Client: The site on my target, a YokU family protein from Bacillaceae, features a tryptophan in a loop, alongside several strands and a helix.

Target sequence: MNRSVNKDITCEWCGGKAFEGEGTVYWELPDGSRAIEITATPTVICKECEMAYQSDNVTKEIEDQLFLVDKKKIGSSISFKELMEVLDC

Starting minibinder: GEIVLIPVGPIRVIIPFPNAEDREEKVEAIREALRELVDENGDDLSKDTIREIFRKIKEVAQSLGDPGVEIIINLRVYDDDGRRYRLNFRFR

Predicted complex (target, then binder):
Amino acid sequence: MNRSVNKDITCEWCGGKAFEGEGTVYWELPDGSRAIEITATPTVICKECEMAYQSDNVTKEIEDQLFLVDKKKIGSSISFKELMEVLDC
Amino acid sequence: GEIVLIPVGPIRVIIPFPNAEDREEKVEAIREALRELVDENGDDLSKDTIREIFRKIKEVAQSLGDPGVEIIINLRVYDDDGRRYRLNFRFR
Repeated sequence: MNRSVNKDITCEWCGGKAFEGEGTVYWELPDGSRAIEITATPTVICKECEMAYQSDNVTKEIEDQLFLVDKKKIGSSISFKELMEVLDC
Repeated sequence: GEIVLIPVGPIRVIIPFPNAEDREEKVEAIREALRELVDENGDDLSKDTIREIFRKIKEVAQSLGDPGVEIIINLRVYDDDGRRYRLNFRFR
């Protein structure tokens, strides 16, 4: 069936069919003080179990960026693209 | 708004609040239901257990039946290979 599926992504949690999309996620800051809203985040969305999750690479990118930036420069909501463009040290 | 963060074992529940009037009642209902899930499953972090937790959380979110309340569940989990995932799903 691989000819009809452009994304050929397997859900890591149920083994079902999944695809890449975008989602709004809430992310706890590293110090646990608050959570921020990250819009338009690359998200794997499973059609079978309906779980939505970020891949290991996307998770690492967000974690690394939040570690580097001054959290005072981030409001309560930011797009994934804007978050990755925040200049820091 | 304020965002409520509820830690329940390996589960982090995040509730972005558009509706402050019923907030504390809904938070307590969610916390109690999640406590029951954690007690039933203990420290088992298998993928089968994680899928069951997700299904039960979905049932709890649907039982609240309030279109003005969004429930965001972040699960901080490790698969059998030790890889870390943050699962984020949204209910209305």

Consultant: All structures and binding effects here are computed, and none is checked by experiment. The starting design has no reliable modelled position on the target. Substitutions are always in the binder, and each mutant is built on and compared with the current lead.

Client: What does L5->R + I14->V + I50->V + R86->F do?

Consultant: Predicted binding is about the same. These changes to three strands and the second helix leave the binder unplaced, so we keep the starting design.

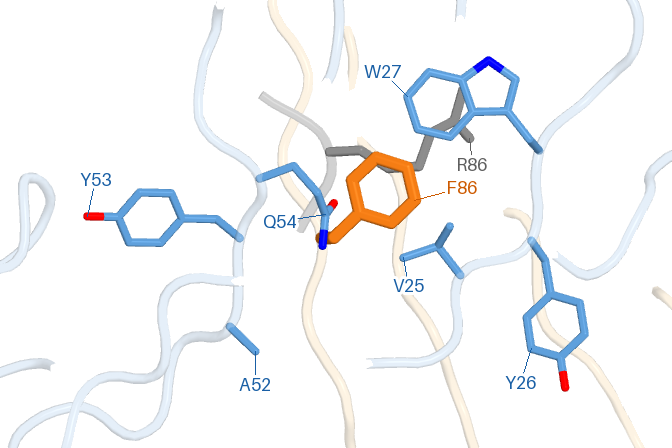
R86->F near target W27 and Q54, with the old binder laid onto the new pose; close-ups show old side chains in gray, new in orange and target residues in blue. Only one of the repeated predictions is pictured each time, with dashes for its possible hydrogen bonds; the text goes by what most predictions agree on, which may be fewer bonds.

Client: And L5->R + I14->W + Y85->W?

Consultant: It performs much like the start in silico. Larger aromatics on the second and fourth strands bring no dependable pose either.

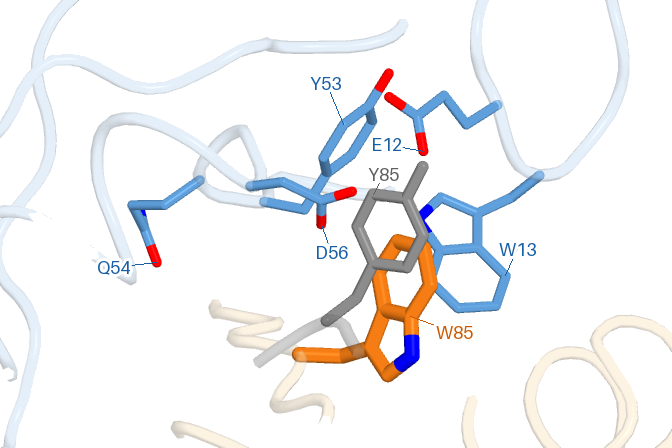
Y85->W near target E12, W13 and Y53.

Client: How about L5->T + R55->H?

Consultant: Predicted binding is stronger, making this the current lead. A pose emerges in which binder T5, on the first strand, rests against target E28 and hydrogen-bonds to it, as leucine's side chain cannot. Binder H55, on the second helix, only grazes target C49. The hydroxyl is a plausible cause, but neither substitution is tested alone.

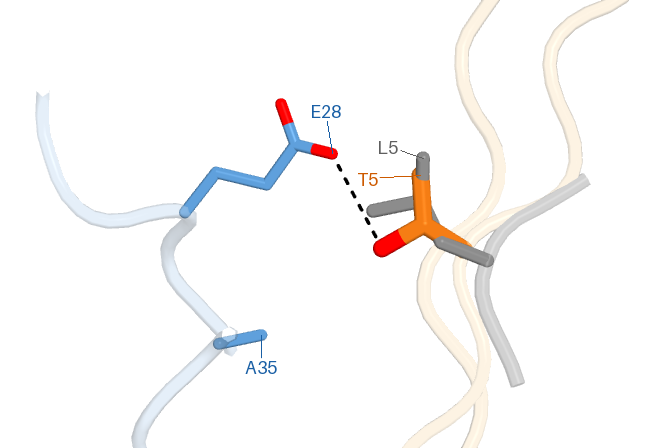
L5->T near target E28 and A35.

Client: What about K47->L + R76->E + Y85->F?

Consultant: It underperforms in silico, and the pose becomes uncertain. In the lead, binder K47 hydrogen-bonds to the backbone of target E12 and, like binder Y85, leans on target W13. Binder R76 forms a salt bridge with target E28. Leucine cannot donate that hydrogen bond, and glutamate may repel E28.

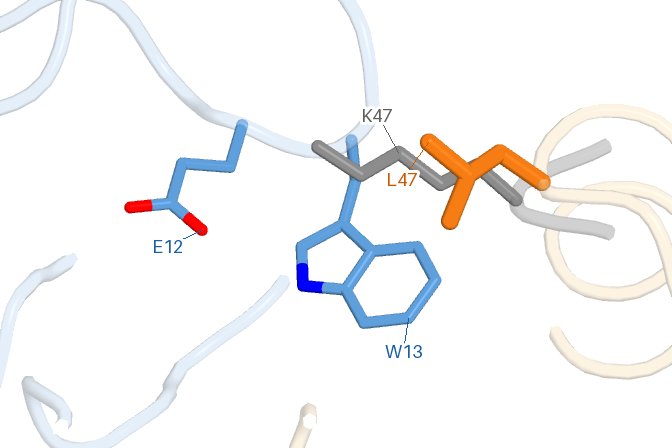
K47->L near target E12 and W13.

Client: Try I14->N + K47->R + I72->V + L87->I.

Consultant: Predicted binding hardly moves, so the lead stays. Binder R47 preserves lysine's contacts. Binder N14 gives up target W27 but gains a hydrogen bond to the backbone of target Y26. Binder V72 loses Y26, and I87 loses target W13, M51 and Y53. Gains and losses may cancel.

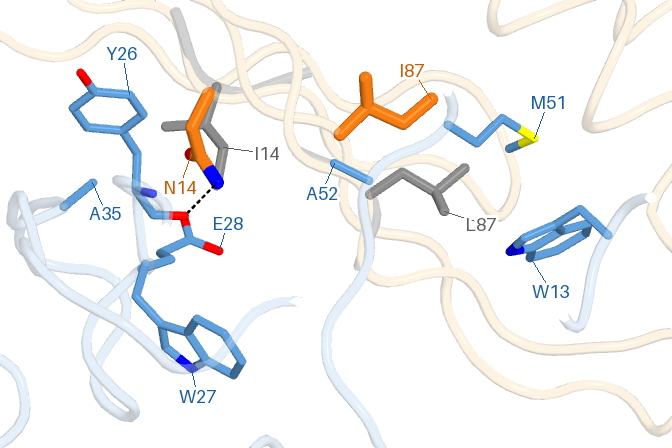
I14->N and L87->I near target W13, Y26, W27 and M51.

Client: What comes of A20->E + D48->S + N74->S?

Consultant: It is predicted to boost binding and becomes the current lead, though the contacts don't say why. Binder positions 20 and 48 make no lasting target contact before or after. On the third strand, S74 lies against target Y26 and hydrogen-bonds to its backbone, just as asparagine does.

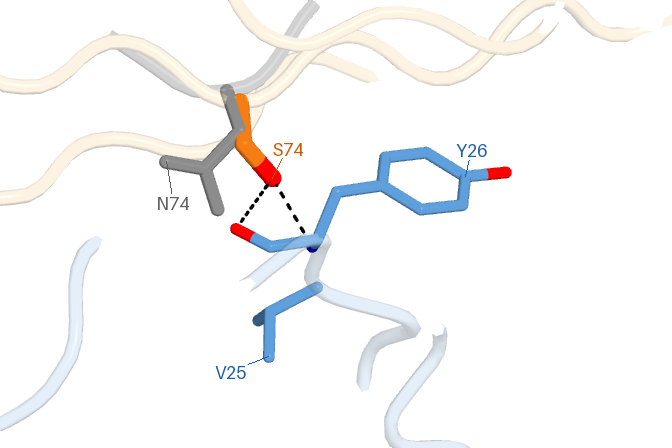
N74->S near target V25 and Y26.

Client: And I72->F + S74->V?

Consultant: Predicted binding is weaker. Both still touch target Y26, but binder F72 loses target T24, and V74, lacking a polar group, loses the backbone hydrogen bond. Binder I3 also leaves target I36, while binder R84 replaces R86 in pairing with target E63. Position 74 may need a hydrogen-bonding side chain.

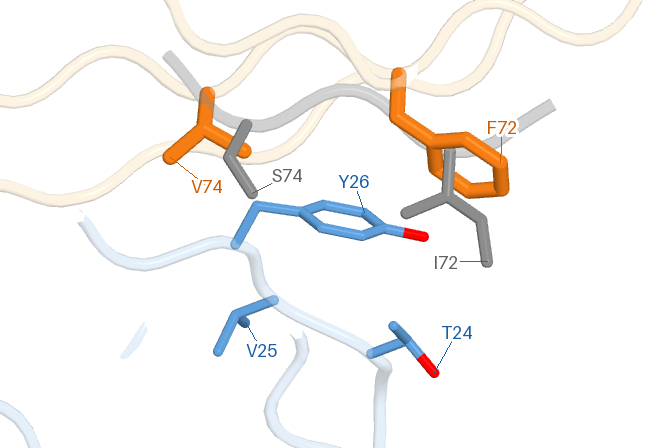
I72->F and S74->V near target T24, V25 and Y26.

Client: How does D43->G + R86->Y + R90->L fare?

Consultant: About level in silico, so it isn't kept. On the fourth strand, binder Y86 retains target W27 and adds T59, while the salt bridge to target E63 passes to binder R84, perhaps compensating. Binder L90 drops a faint contact with target T24, and loop position 43 stays clear of the target.

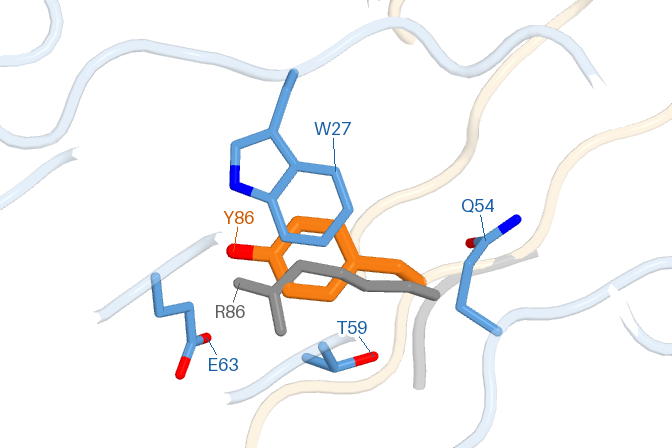
R86->Y near target W27, T59 and E63.

Client: What of T5->A + F54->M + R90->Y?

Consultant: Predicted binding is far weaker, with no trustworthy pose. Alanine removes the hydroxyl that bonds to target E28, and methionine replaces the binder ring lying on target E50 and M51. Either could matter more than binder R90's light touch on target T24.

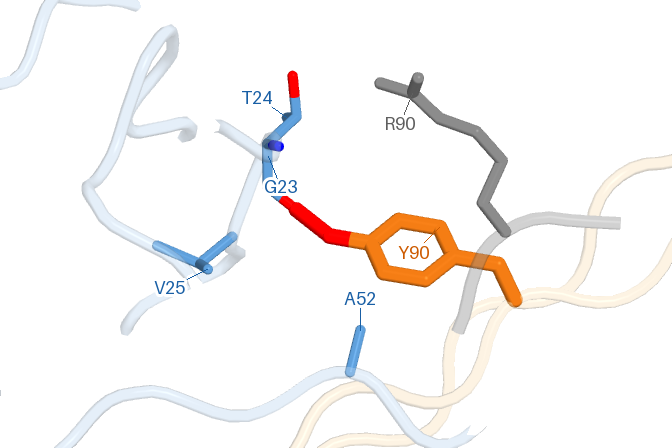
R90->Y near target G23, T24 and V25.

Client: And K47->Q + K58->N + L87->I?

Consultant: It underperforms badly in silico, and the placement is lost. The second helix gives up the lysine at target E12 and W13 and the one that pairs with target E50. Binder L87 sits on target W13 and M51, but isoleucine is tolerated there in an earlier mutant, so I suspect the lysine substitutions more.

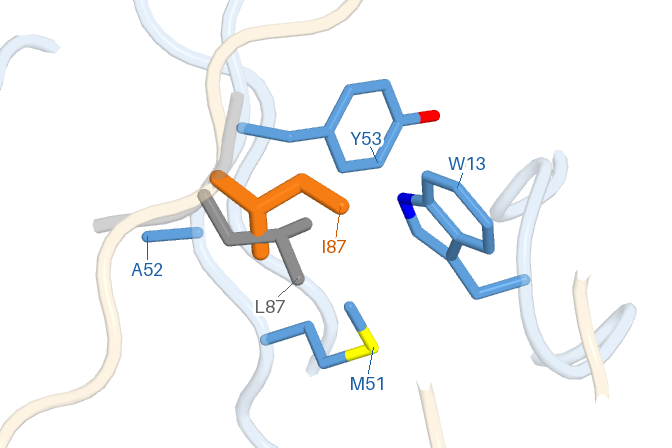
L87->I near target W13, M51 and Y53.

Client: What happens with K47->A + I50->K?

Consultant: It is predicted to diminish binding sharply, leaving the pose unresolved. Both original residues contact target W13. Alanine is too short to reproduce lysine's bond to the target E12 backbone, and K50 puts a charge where a hydrophobic side chain meets the ring. Both probably hurt.

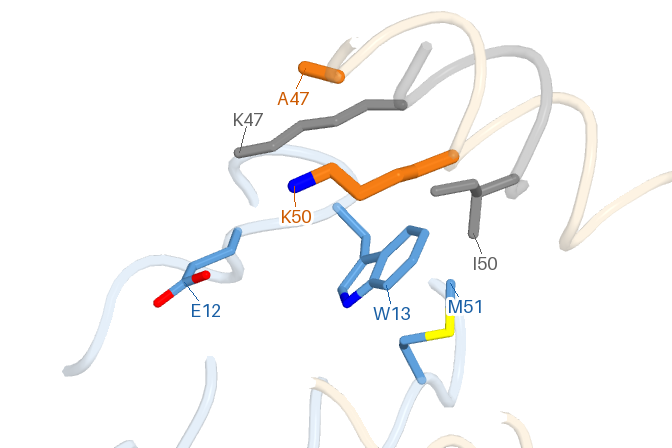
K47->A and I50->K near target E12, W13 and M51.

Client: How about I3->Q + I72->W + R76->L?

Consultant: Predicted binding is weaker, and the pose is in doubt. In the lead, binder I3 nestles against target Y26, A35 and I36, and binder I72 against T24 and Y26, while R76 has no persistent contact. Polar glutamine and bulky tryptophan may fit that patch poorly.

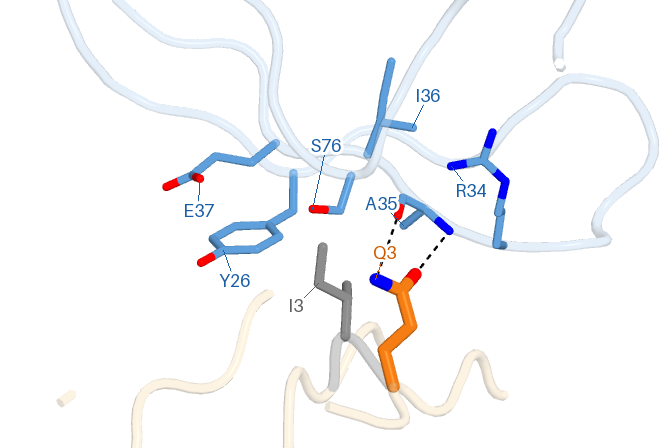
I3->Q near target Y26, A35, I36 and E37.

Client: What about I15->L + D80->N + R86->Y + F89->A?

Consultant: This mutant outperforms in silico and is now the current lead. Binder Y86 covers target W27 and T59 and this time hydrogen-bonds to E63, with binder R84 supplying the salt bridge. Binder H55 gains a bond to the target C49 backbone, though F54 leaves target E50. Binder L15 brushes target Y26, A89 loses a marginal contact with target M51, and N80 makes none. Since R86->Y also appears in a neutral mutant, it cannot take sole credit.

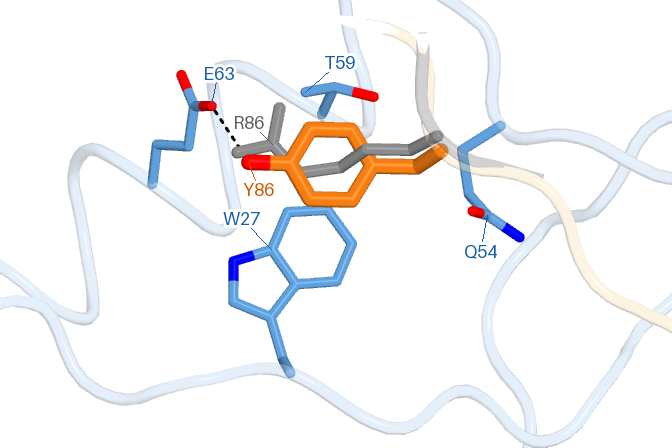
R86->Y near target W27, Q54, T59 and E63.

Client: And I14->V + K58->H + Y86->V?

Consultant: Predicted binding is much weaker. Binder V14 still touches target Y26, but H58 loses the salt bridge to target E50. Binder V86 keeps only target W27, apparently too short for T59 and with no hydroxyl for E63. Binder N88's bond to target Q54 goes too.

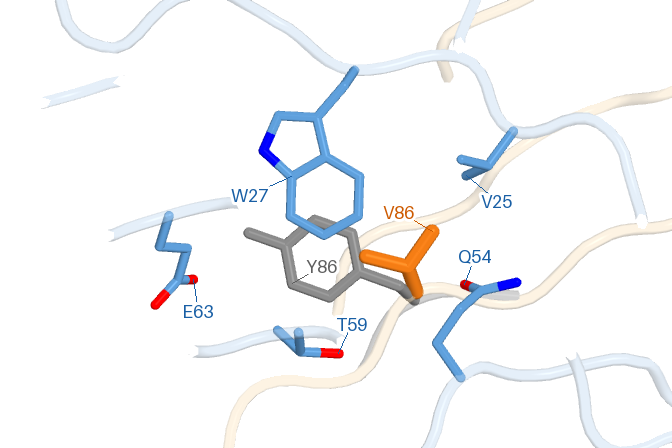
Y86->V near target W27, T59 and E63.

Client: What does R12->D + K58->Y + Y85->V give?

Consultant: A steep drop in predicted binding. Binder D12 and Y58 lose the salt bridges to target E28 and E50, and aspartate may repel E28. Binder V85 still meets target W13, but hydrogen bonds vanish from binder R51, H55 and Y86. Removing positive charge from this acidic surface probably contributes.

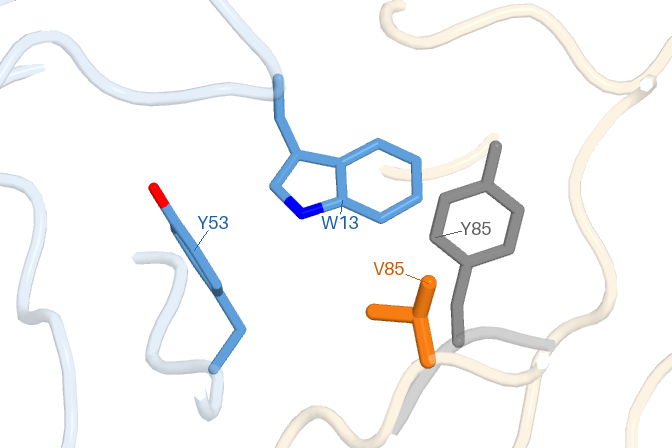
Y85->V near target W13 and Y53.

Client: How does P16->M + R51->L + H55->F do?

Consultant: It underperforms heavily in silico. Binder M16 stays on target Y26. Binder L51 and F55 keep some packing, but lose their hydrogen bonds to the backbones of target W13 and C49, respectively. Binder I3, T5 and I72 also shed contacts. Hydrophobic bulk seems a poor replacement for those polar anchors.

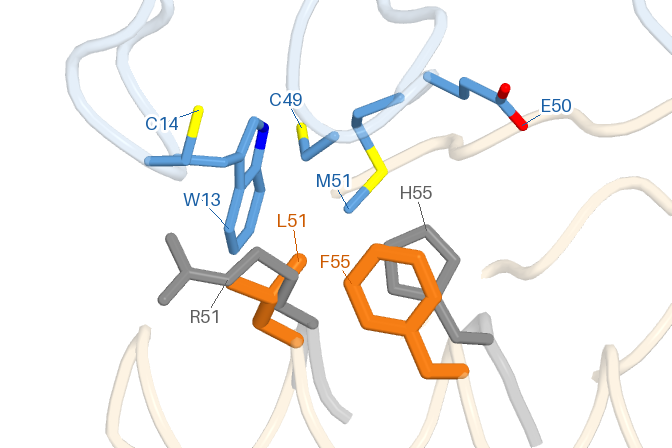
R51->L and H55->F near target W13, C49 and M51.

Client: And G1->S + E2->Y + N88->W?

Consultant: Predicted binding is far stronger, and this becomes the current lead. Binder N88 touches target V25, hydrogen-bonds to Q54 and pairs backbones with A52. W88 trades away the Q54 bond, keeps the pairing, spreads over target G23, V25, T43 and A52, and bonds to the T24 backbone. Binder Y86 now pairs backbones with target Q54, and binder R83 bridges to target E12, though the K58 salt bridge disappears. Binder S1 and Y2 make no stable target contact, so the broad indole is the likeliest cause, although it isn't isolated.

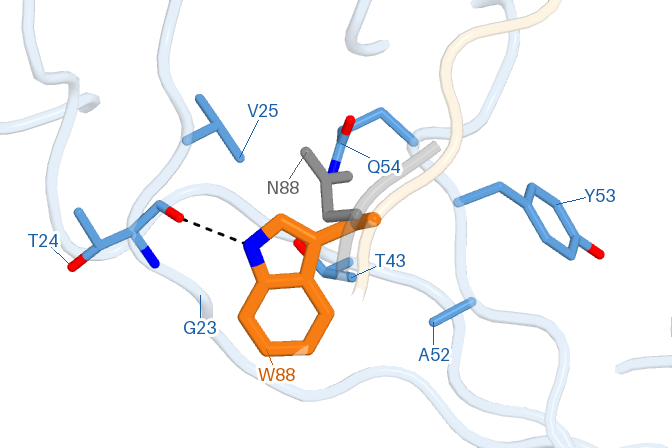
N88->W near target G23, T24, V25, T43 and A52.

Client: Which design is best overall?

Consultant: That last mutant, with a confident modelled interface and far stronger predicted binding than the start.

Final sequence: SYIVTIPVGPIRVILPFPNEEDREEKVEAIREALRELVDENGDDLSKSTIREIFHKIKEVAQSLGDPGVEIIISLRVYDNDGRRYYLWARFR

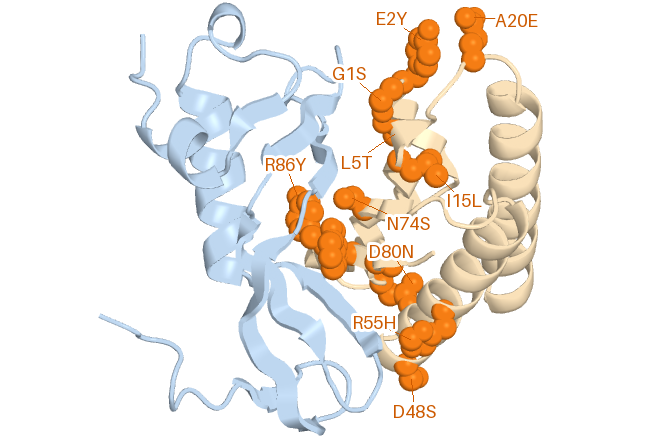
The final complex, with the target pale blue, the binder pale orange and side chains that differ from the start as orange spheres.

Client: So what does this target want?

Consultant: The predictions favor a fourth strand that pairs with the backbone of target A52 and Q54, carrying binder W88 over target V25 and T43, and Y86 across target W27, T59 and E63. Around target W13 and M51, they favor hydrophobic binder residues I50, F54, Y85 and L87, plus side chains that bond to the target backbone: lysine or arginine at binder 47, R51 and H55. Target Y26 is covered by binder I3, I14, P16 and I72, with a small polar residue at 74 reaching its backbone. Acidic target residues suit complementary partners: binder T5, R12 and R76 for E28, R83 for E12 and D56, and R84 for E63.

The predictions argue against acids facing target E28, a charge at binder 50, shrinking Y86, and swapping hydrogen-bonding anchors for nonpolar residues. Each of those warnings is inferred from mutants with several substitutions.